Side-chain variation in a minibinder directed at a polyketide cyclase

The target is a polyketide cyclase with the sequence: MEKEVTVSKEIAATPEQVWDLVTDLPSMGRWSPENDGGDWIRGATGPALGAKFKGKNSWEGKSWKAPVTITEFEAPNRFAFEMRIPLIGGSDWSFDIESTDSGCKVTQTWIDQRTKALEVIGGKVSGVPDRASHTRMSMQTTLDNLANELESQGSSNF

The starting design is a helical minibinder of 73 residues: PLREFLRNAENRREYRRMLEFLHRILVRRFGYYIDKGEKSEEDIRIEDALFHAIVDTIDLLFLVEELKPDGEQ

In silico complex, binder last:
């Protein structure tokens, strides 16, 4: 079973434009298939090193919570956070954003930190028995959606 | 009333200790059932009950964390 999944995409946007979207965790449901946003908690009001966020997720009629702590926050190039369920594990997530000649290259990484119990519980709660494969698809979809949004830049038809 | 009870730091610590103890017992027993080969209908019902109890204890542990004052470990 894969313990680490990495996906990348070249996006015709600046690193700062990508940074602003990926660090806005409450709005991640616009890009990520399972993500329903959430709330900053424990006194946090936005993204910052050590900020805590209570994520909400859903998939095919099932829903669950994902408590998150931001562990790296180096604008506009490196954003990382950990998800931890008390006593049974979680996962590590990161975005690396590198400038390129025509925009940037965005790399998203997931690292599995689950115990076997959390693997089974998570599968029942989410309806997804193969988390690594589903996560790879979800991560690629997220990058594709970010690219579509940013490359249509100034959907100023508003 | 549970939220108000848990605003007291000593109550919150004791409640967390109890939840952690219960959680470990439930997770250990759940492990027995998920590793079991052939499962009877009763085994499946017990496994399902353990699953729900574990989810409930996780939710209560989240509540304990949310009610900590800013900066408390």
């Amino acid at each position: 079973m894969e313990k680490e999944v990495t996906v990348s995409k070249e996006i015709a946007a600046t690193p700062e434009q990508v940074w602003d979207l990926v660090t806005d965790l409450p709005s991640m449901g616009r890009w990520s298939p399972e993500n329903d946003g959430g709330d900053w908690i424990r006194g946090a009001t936005g993204p910052a090193l050590g900020a805590k966020f209570k994520g909400k997720n859903s998939w095919e009629g099932k829903s669950w919570k994902a408590p998150v702590t931001i562990t790296e926050f180096e604008a506009p190039n490196r954003f990382a956070f950990e998800m931890r369920i008390p006593l049974i594990g979680g996962s590590d997530w990161s975005f690396d954003i590198e400038s390129t000649d025509s925009g940037c290259k965005v790399t998203q990484t997931w690292i599995d930190q689950r115990t076997k119990a959390l693997e089974v519980i998570g599968g029942k709660v989410s309806g997804v028995p193969d988390r690594a494969s589903h996560t790879r698809m979800s991560m690629q979809t997220t990058l594709d959606n970010l690219a579509n949004e940013l490359e249509s830049q100034g959907s100023s038809n508003f | 009333p549970l939220r108000e009870f848990l605003r007291n730091a000593e109550n919150r610590r004791e409640y967390r200790r109890m939840l952690e103890f219960l959680h470990r017992i439930l997770v250990r027993r759940f492990g027995y059932y998920i590793d079991k080969g052939e499962k009877s209908e009763e085994d499946i019902r017990i496994e399902d009950a353990l699953f729900h109890a574990i989810v409930d204890t996780i939710d209560l542990l989240f509540l304990v964390e949310e009610l900590k004052p800013d900066g408390e470990q």

The target site centres on hydrophobic residues from a loop (Ile85 to Ile88) and a helix (Ala117, Val120, Ile121 and Val125), bordered by the basic Arg42, Lys54, Lys116 and Lys124. The binder meets it with its second and third helices and its C-terminal loop. All structures and binding outcomes here are computational estimates, not measurements. Each candidate is made from, and compared with, the best design so far, called the reference. Changes are always to the binder.

1. Arg28Lys with Asp70Ala is predicted to be strongly beneficial. Neither residue at position 28, in the second helix, contacts the target steadily. In the loop, Ala70 gives up the hydrogen bond from Asp70 to the backbone of target Gly43. Elsewhere, binder Phe30 and Ile34 gain contact with target Ala117, while binder Glu47 and Leu61 loosen from target Lys124 and Pro86, respectively. These exchanges do not clearly explain the gain. The candidate becomes the reference.

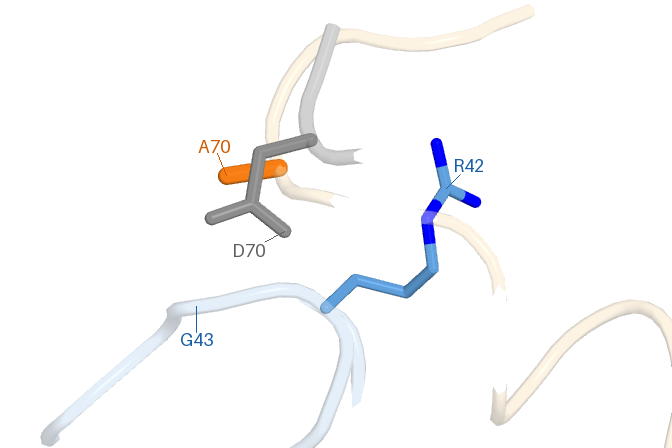
Asp70Ala beside target Arg42 and Gly43, with the old side chain gray, the new one orange and target residues blue. Each close-up shows one of several predicted models, with close polar atoms joined by dashes; the text counts only contacts that most of the models share.

2. Ile34Tyr with Glu65Tyr is predicted to bind much worse, and no reliable complex emerges. In the reference, Ile34 of the second helix rests against target Lys116, Ala117 and Val120, and Glu65 of the third forms a salt bridge with target Arg42. Tyrosine may crowd the first site and cannot supply the charge at the second.

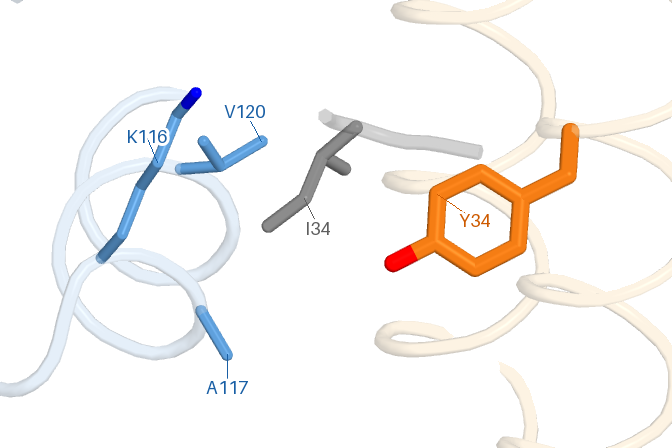
Ile34Tyr laid onto the reference pose, near target Lys116, Ala117 and Val120.

3. Glu47Met and Ile58Val, both in the third helix, are together predicted to be strongly deleterious, leaving the binder's placement uncertain. Glu47 only grazes target Lys124 in the reference, whereas Ile58 lies against target Ile85. The shorter valine may loosen that hydrophobic contact, although losing an acid near a lysine could also matter.

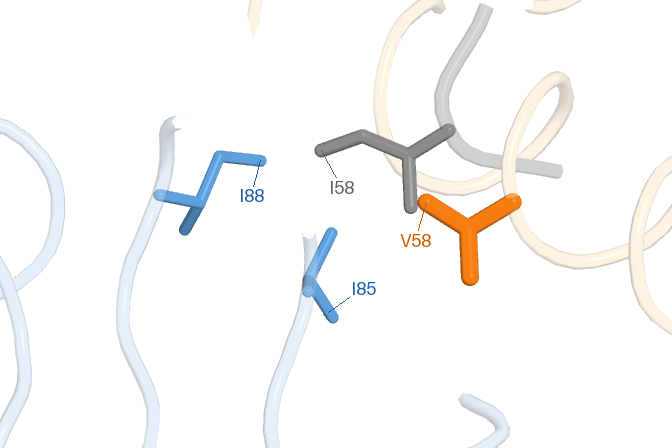
Ile58Val with target Ile85 and Ile88.

4. Much worse binding is predicted for Glu47Tyr with Val55Leu, which yields no dependable arrangement. Val55, in the third helix, lightly touches target Ile121 and Val125 in the reference. Leucine may fit poorly there, or removing the negative charge near target Lys124 may be costly, as is also possible in candidate 3.

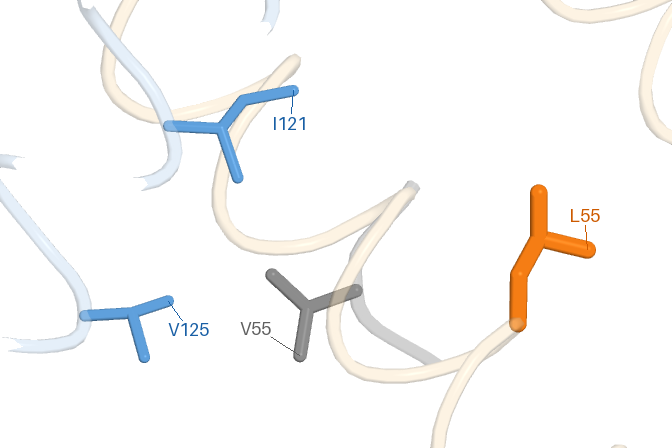
Val55Leu superimposed on the reference pose, beside target Ile121 and Val125.

5. Ile34Tyr combined with Phe62Asp is predicted to be highly deleterious, and the binding mode is unresolved. Phe62, in the third helix, ordinarily covers target Pro67 and Ile85, a nonpolar surface ill suited to a carboxylate. Tyrosine may again disturb the fit against the target helix, so neither change can be blamed alone.

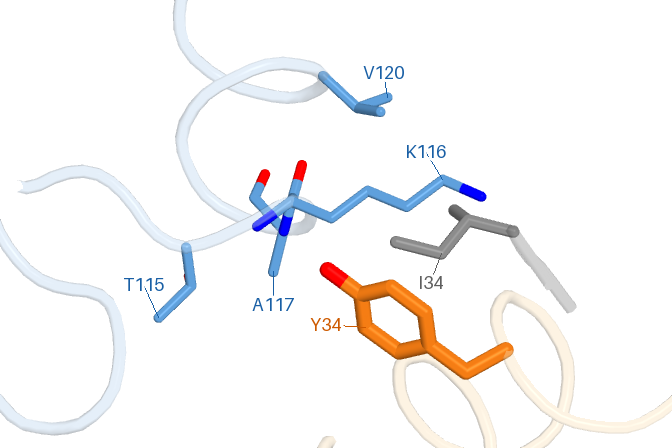
Ile34Tyr laid onto the reference pose, with target Thr115, Lys116, Ala117 and Val120.

6. The candidate carrying Val27Glu and Phe62Val is predicted to bind far worse and cannot be positioned with confidence. Val27 of the second helix contacts target Ile88 in the reference, so glutamate would put a charge against a hydrocarbon surface. Valine at position 62 probably covers less of target Pro67 and Ile85 than the ring does.

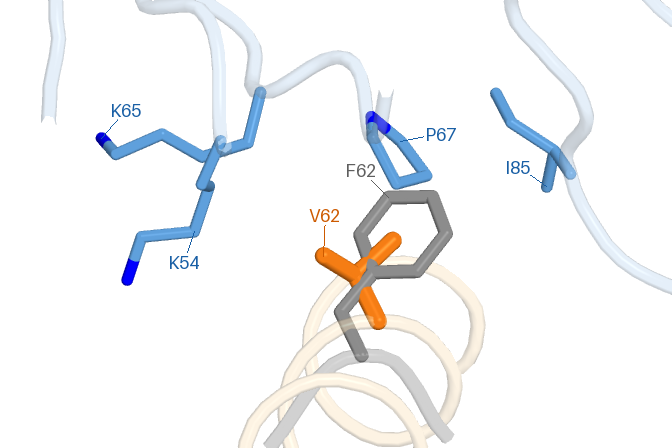
Phe62Val among target Lys54, Lys65, Pro67 and Ile85.

7. His23Glu with Arg24Pro is predicted to be severely deleterious, with no well-defined complex. In the reference both residues lean on target Leu87, and His23 also hydrogen bonds to the backbone of target Pro86. Glutamate cannot ordinarily donate that bond, and proline is likely to distort the binder's second helix.

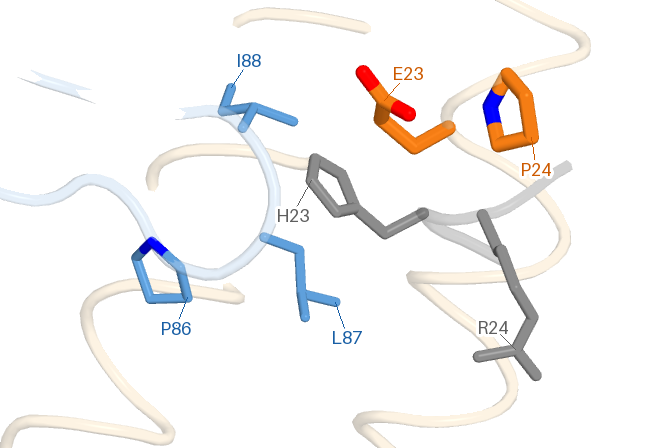
His23Glu and Arg24Pro opposite target Pro86, Leu87 and Ile88.

8. Gly31Asn with Phe51Tyr is predicted to bind much better. In the third helix, Tyr51 keeps the phenylalanine's contacts with target Ile121, Lys124 and Val125 and adds a hydrogen bond to the Val125 backbone. Asn31 just reaches target Ala117, where glycine has no steady contact, and replacing a flexible glycine may stabilise the second helix. Either change could contribute, and both pass into the new reference.

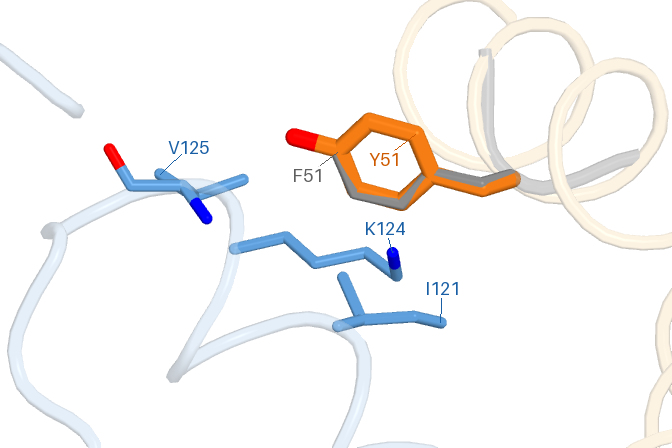
Phe51Tyr with target Ile121, Lys124 and Val125.

9. For Pro69Lys with Ala70Val, the prediction is strongly deleterious, and the bound geometry is uncertain. In the reference these loop residues only brush target Arg42, with Ala70 also near target Gly43. Such light contacts explain little, though losing proline's rigidity or adding a positive charge beside the arginine may be unfavourable.

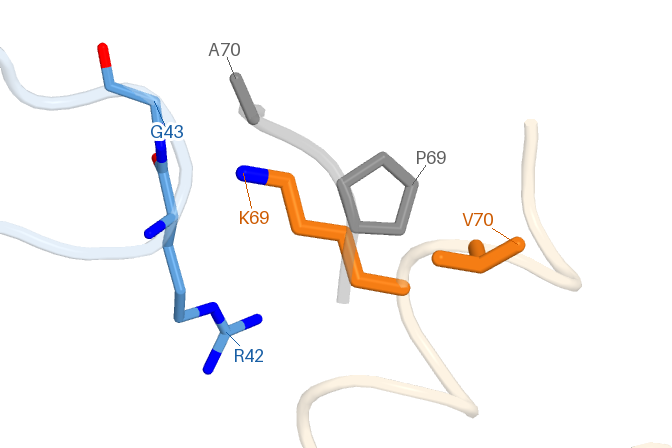
Pro69Lys and Ala70Val near target Arg42 and Gly43.

10. Arg24Met together with Asp35Trp is predicted to bind far worse, giving no trustworthy model of the complex. In the reference's second helix, Arg24 lies against target Leu87 and Asp35 pairs with target Lys116. Methionine could plausibly preserve the nonpolar contact, so replacing the salt bridge with a bulky ring seems the likelier cause, though it is not tested alone.

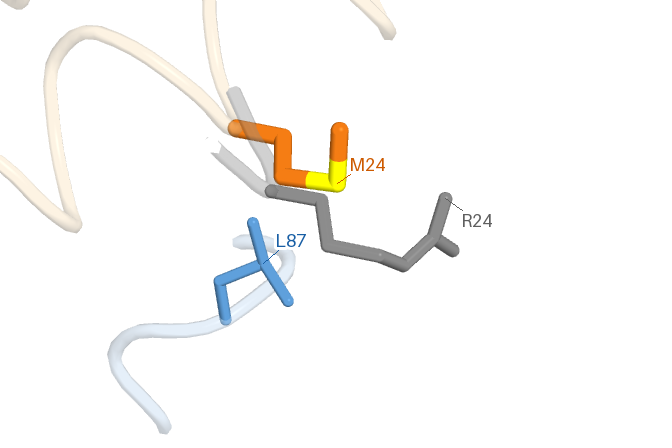
Arg24Met beside target Leu87.

11. A strongly deleterious effect is predicted for Phe30Leu with Ile34Asp, and the binder finds no convincing position. Phe30 and Ile34, a helical turn apart, jointly cover target Ala117 and Val120 in the reference, with Phe30 extending to target Ile121. A smaller side chain and a charged one presumably break up this hydrophobic patch.

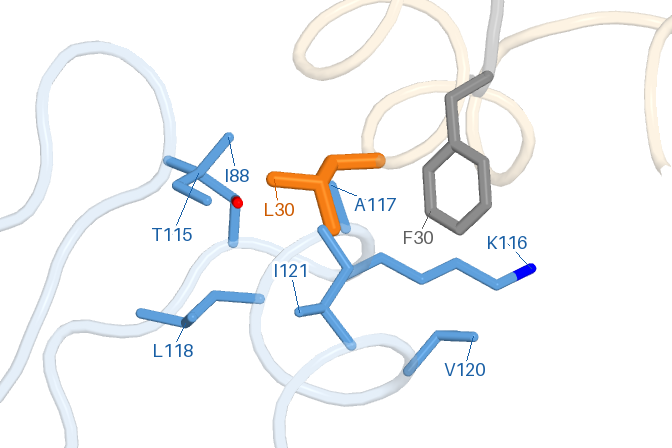
Phe30Leu placed on the reference pose, with target residues including Ile88, Ala117, Val120 and Ile121.

12. Tyr51Ala with Phe62Trp is predicted to be neutral, and the reference stands. Ala51 loses the hydrogen bond and retains contact only with target Lys124, which gains a salt bridge from binder Asp48. Trp62 keeps the phenylalanine's contacts with target Lys65, Pro67 and Ile85 and adds target Ala66. These gains may offset the missing ring, or position 51 may matter less than its contacts suggest.

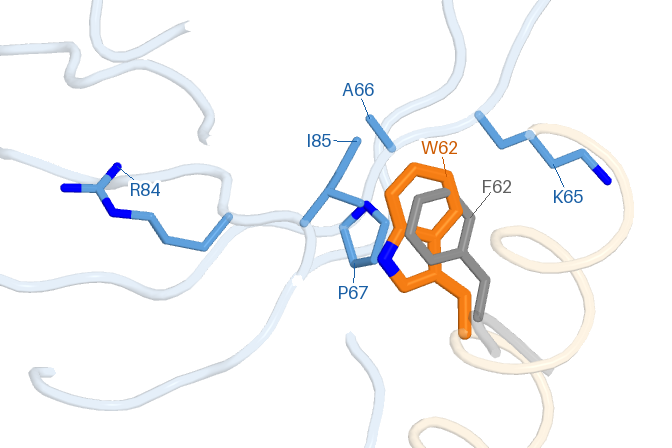
Phe62Trp with target Lys65, Ala66, Pro67, Arg84 and Ile85.

13. Glu65Phe with Ala70Asp is predicted to bind worse. Phe65 trades the salt bridge to target Arg42 for packing against target Ile41, Arg42 and Lys52 and a backbone hydrogen bond to the arginine. Asp70 has no steady contact, and neighbouring interactions shift, with binder Pro69 meeting that arginine and binder Glu72 losing its hydrogen bond to it. The new contacts apparently fail to repay the lost charge pair, the return of Asp70, or both.

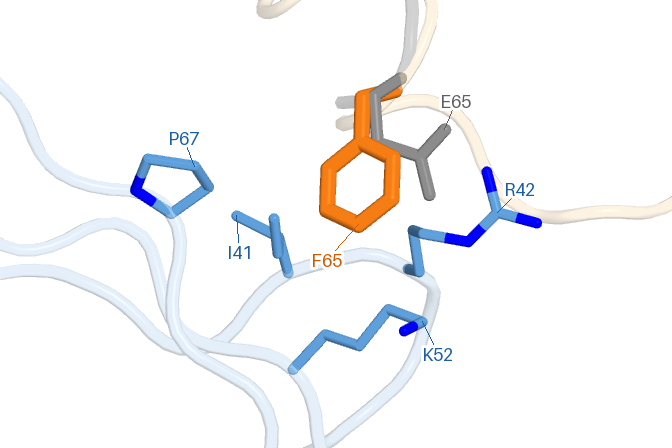
Glu65Phe among target Ile41, Arg42, Lys52 and Pro67.

14. Essentially unchanged binding is predicted for Tyr51Phe with Phe62Trp, so neither is adopted. Both rings keep their packing partners, and only the hydrogen bond to target Val125 disappears. Comparison with candidate 12 suggests that, when Trp62 is present, alanine and phenylalanine serve about equally at position 51.

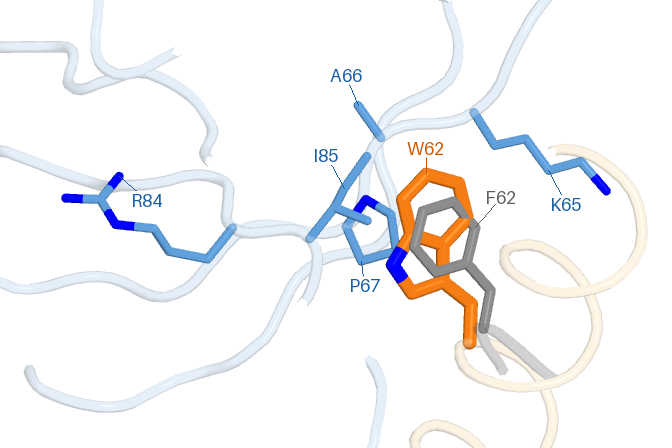
Phe62Trp beside target Lys65, Ala66, Pro67, Arg84 and Ile85.

15. Tyr51Phe paired with Glu65Asp is predicted to be deleterious. Phe51 again keeps its packing without the hydrogen bond, and Asp65 still forms a salt bridge with target Arg42. Since candidate 14 tolerates Phe51, the shorter acid may pair less favourably, although Trp62 could be masking a cost of Phe51 there.

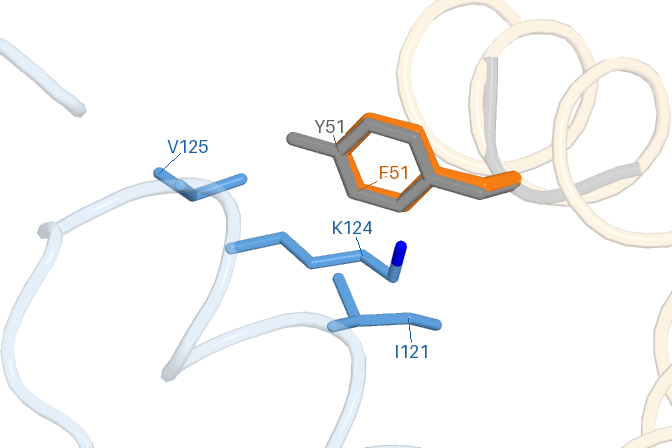
Tyr51Phe with target Ile121, Lys124 and Val125.

16. With Leu61Phe and Lys68Arg, the design is predicted to bind worse. In the third helix, Phe61 settles against target Pro86, which leucine scarcely reaches, but binder Phe62 leaves target Ile85 and gains target Lys54 and Ala66. Arg68, like the loop lysine it replaces, holds a positive charge against target Arg42. The altered packing of Phe62 may outweigh the added contact.

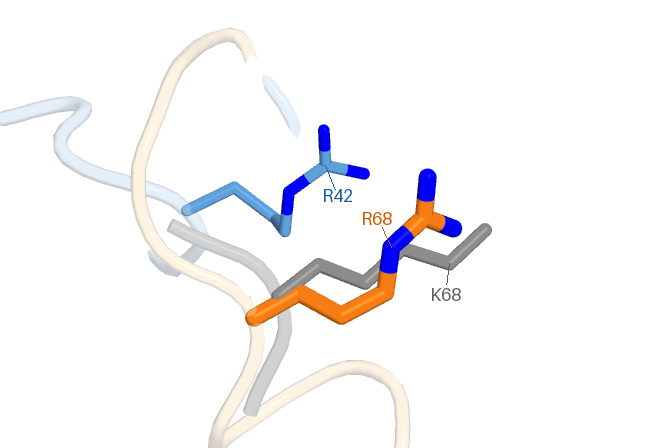
Lys68Arg next to target Arg42.

17. Asp59Thr with Ala70Ser is predicted to be strongly deleterious, with no reliable bound structure. Asp59 has no persistent target contact in the reference, and Ala70 only skims target Arg42 and Gly43, so the contacts do not account for the result. One possibility is that the branched threonine destabilises the third helix.

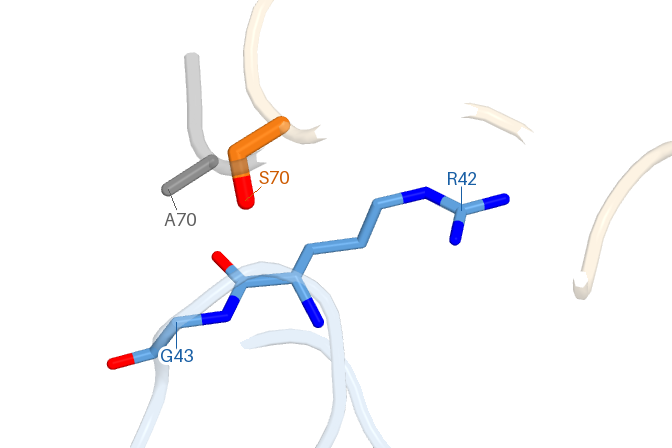
Ala70Ser near target Arg42 and Gly43.

The best design overall is candidate 8, which carries Arg28Lys, Gly31Asn, Phe51Tyr and Asp70Ala and is predicted to bind much better than the start, with a confidently modelled interface. Its sequence is: PLREFLRNAENRREYRRMLEFLHRILVKRFNYYIDKGEKSEEDIRIEDALYHAIVDTIDLLFLVEELKPAGEQ

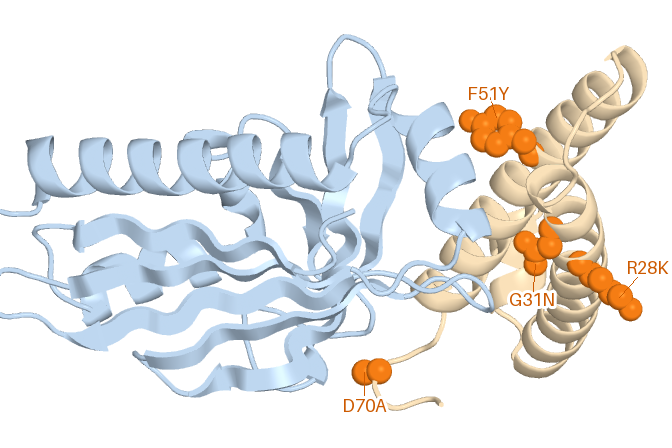
The whole final complex, with the target pale blue, the binder pale orange and side chains that differ from the start as orange spheres.

The predictions favour a binder that covers the target's hydrophobic loop and helix with nonpolar side chains: Val27, Phe30 and Ile34 from the second helix, and Ile54, Ile58 and an aromatic residue at position 62 from the third. Binder His23 and Tyr51 add hydrogen bonds to the target backbone, although position 51 tolerates phenylalanine or alanine alongside Trp62. At the rim, the favoured design sets the acids Asp35, Glu65 and Glu66 against target Lys116, Arg42 and Lys54, respectively. It also retains Lys28, Asn31 and Ala70, despite their having little or no target contact.

Because every candidate carries two changes, preferences at single positions remain inferences. With that limit, the predictions disfavour charged residues at binder positions 27, 34 and 62, smaller ones at 30, 58 and 62, added bulk at 34 and 61, proline within the second helix, and replacement of Asp35, Glu47 or Glu65.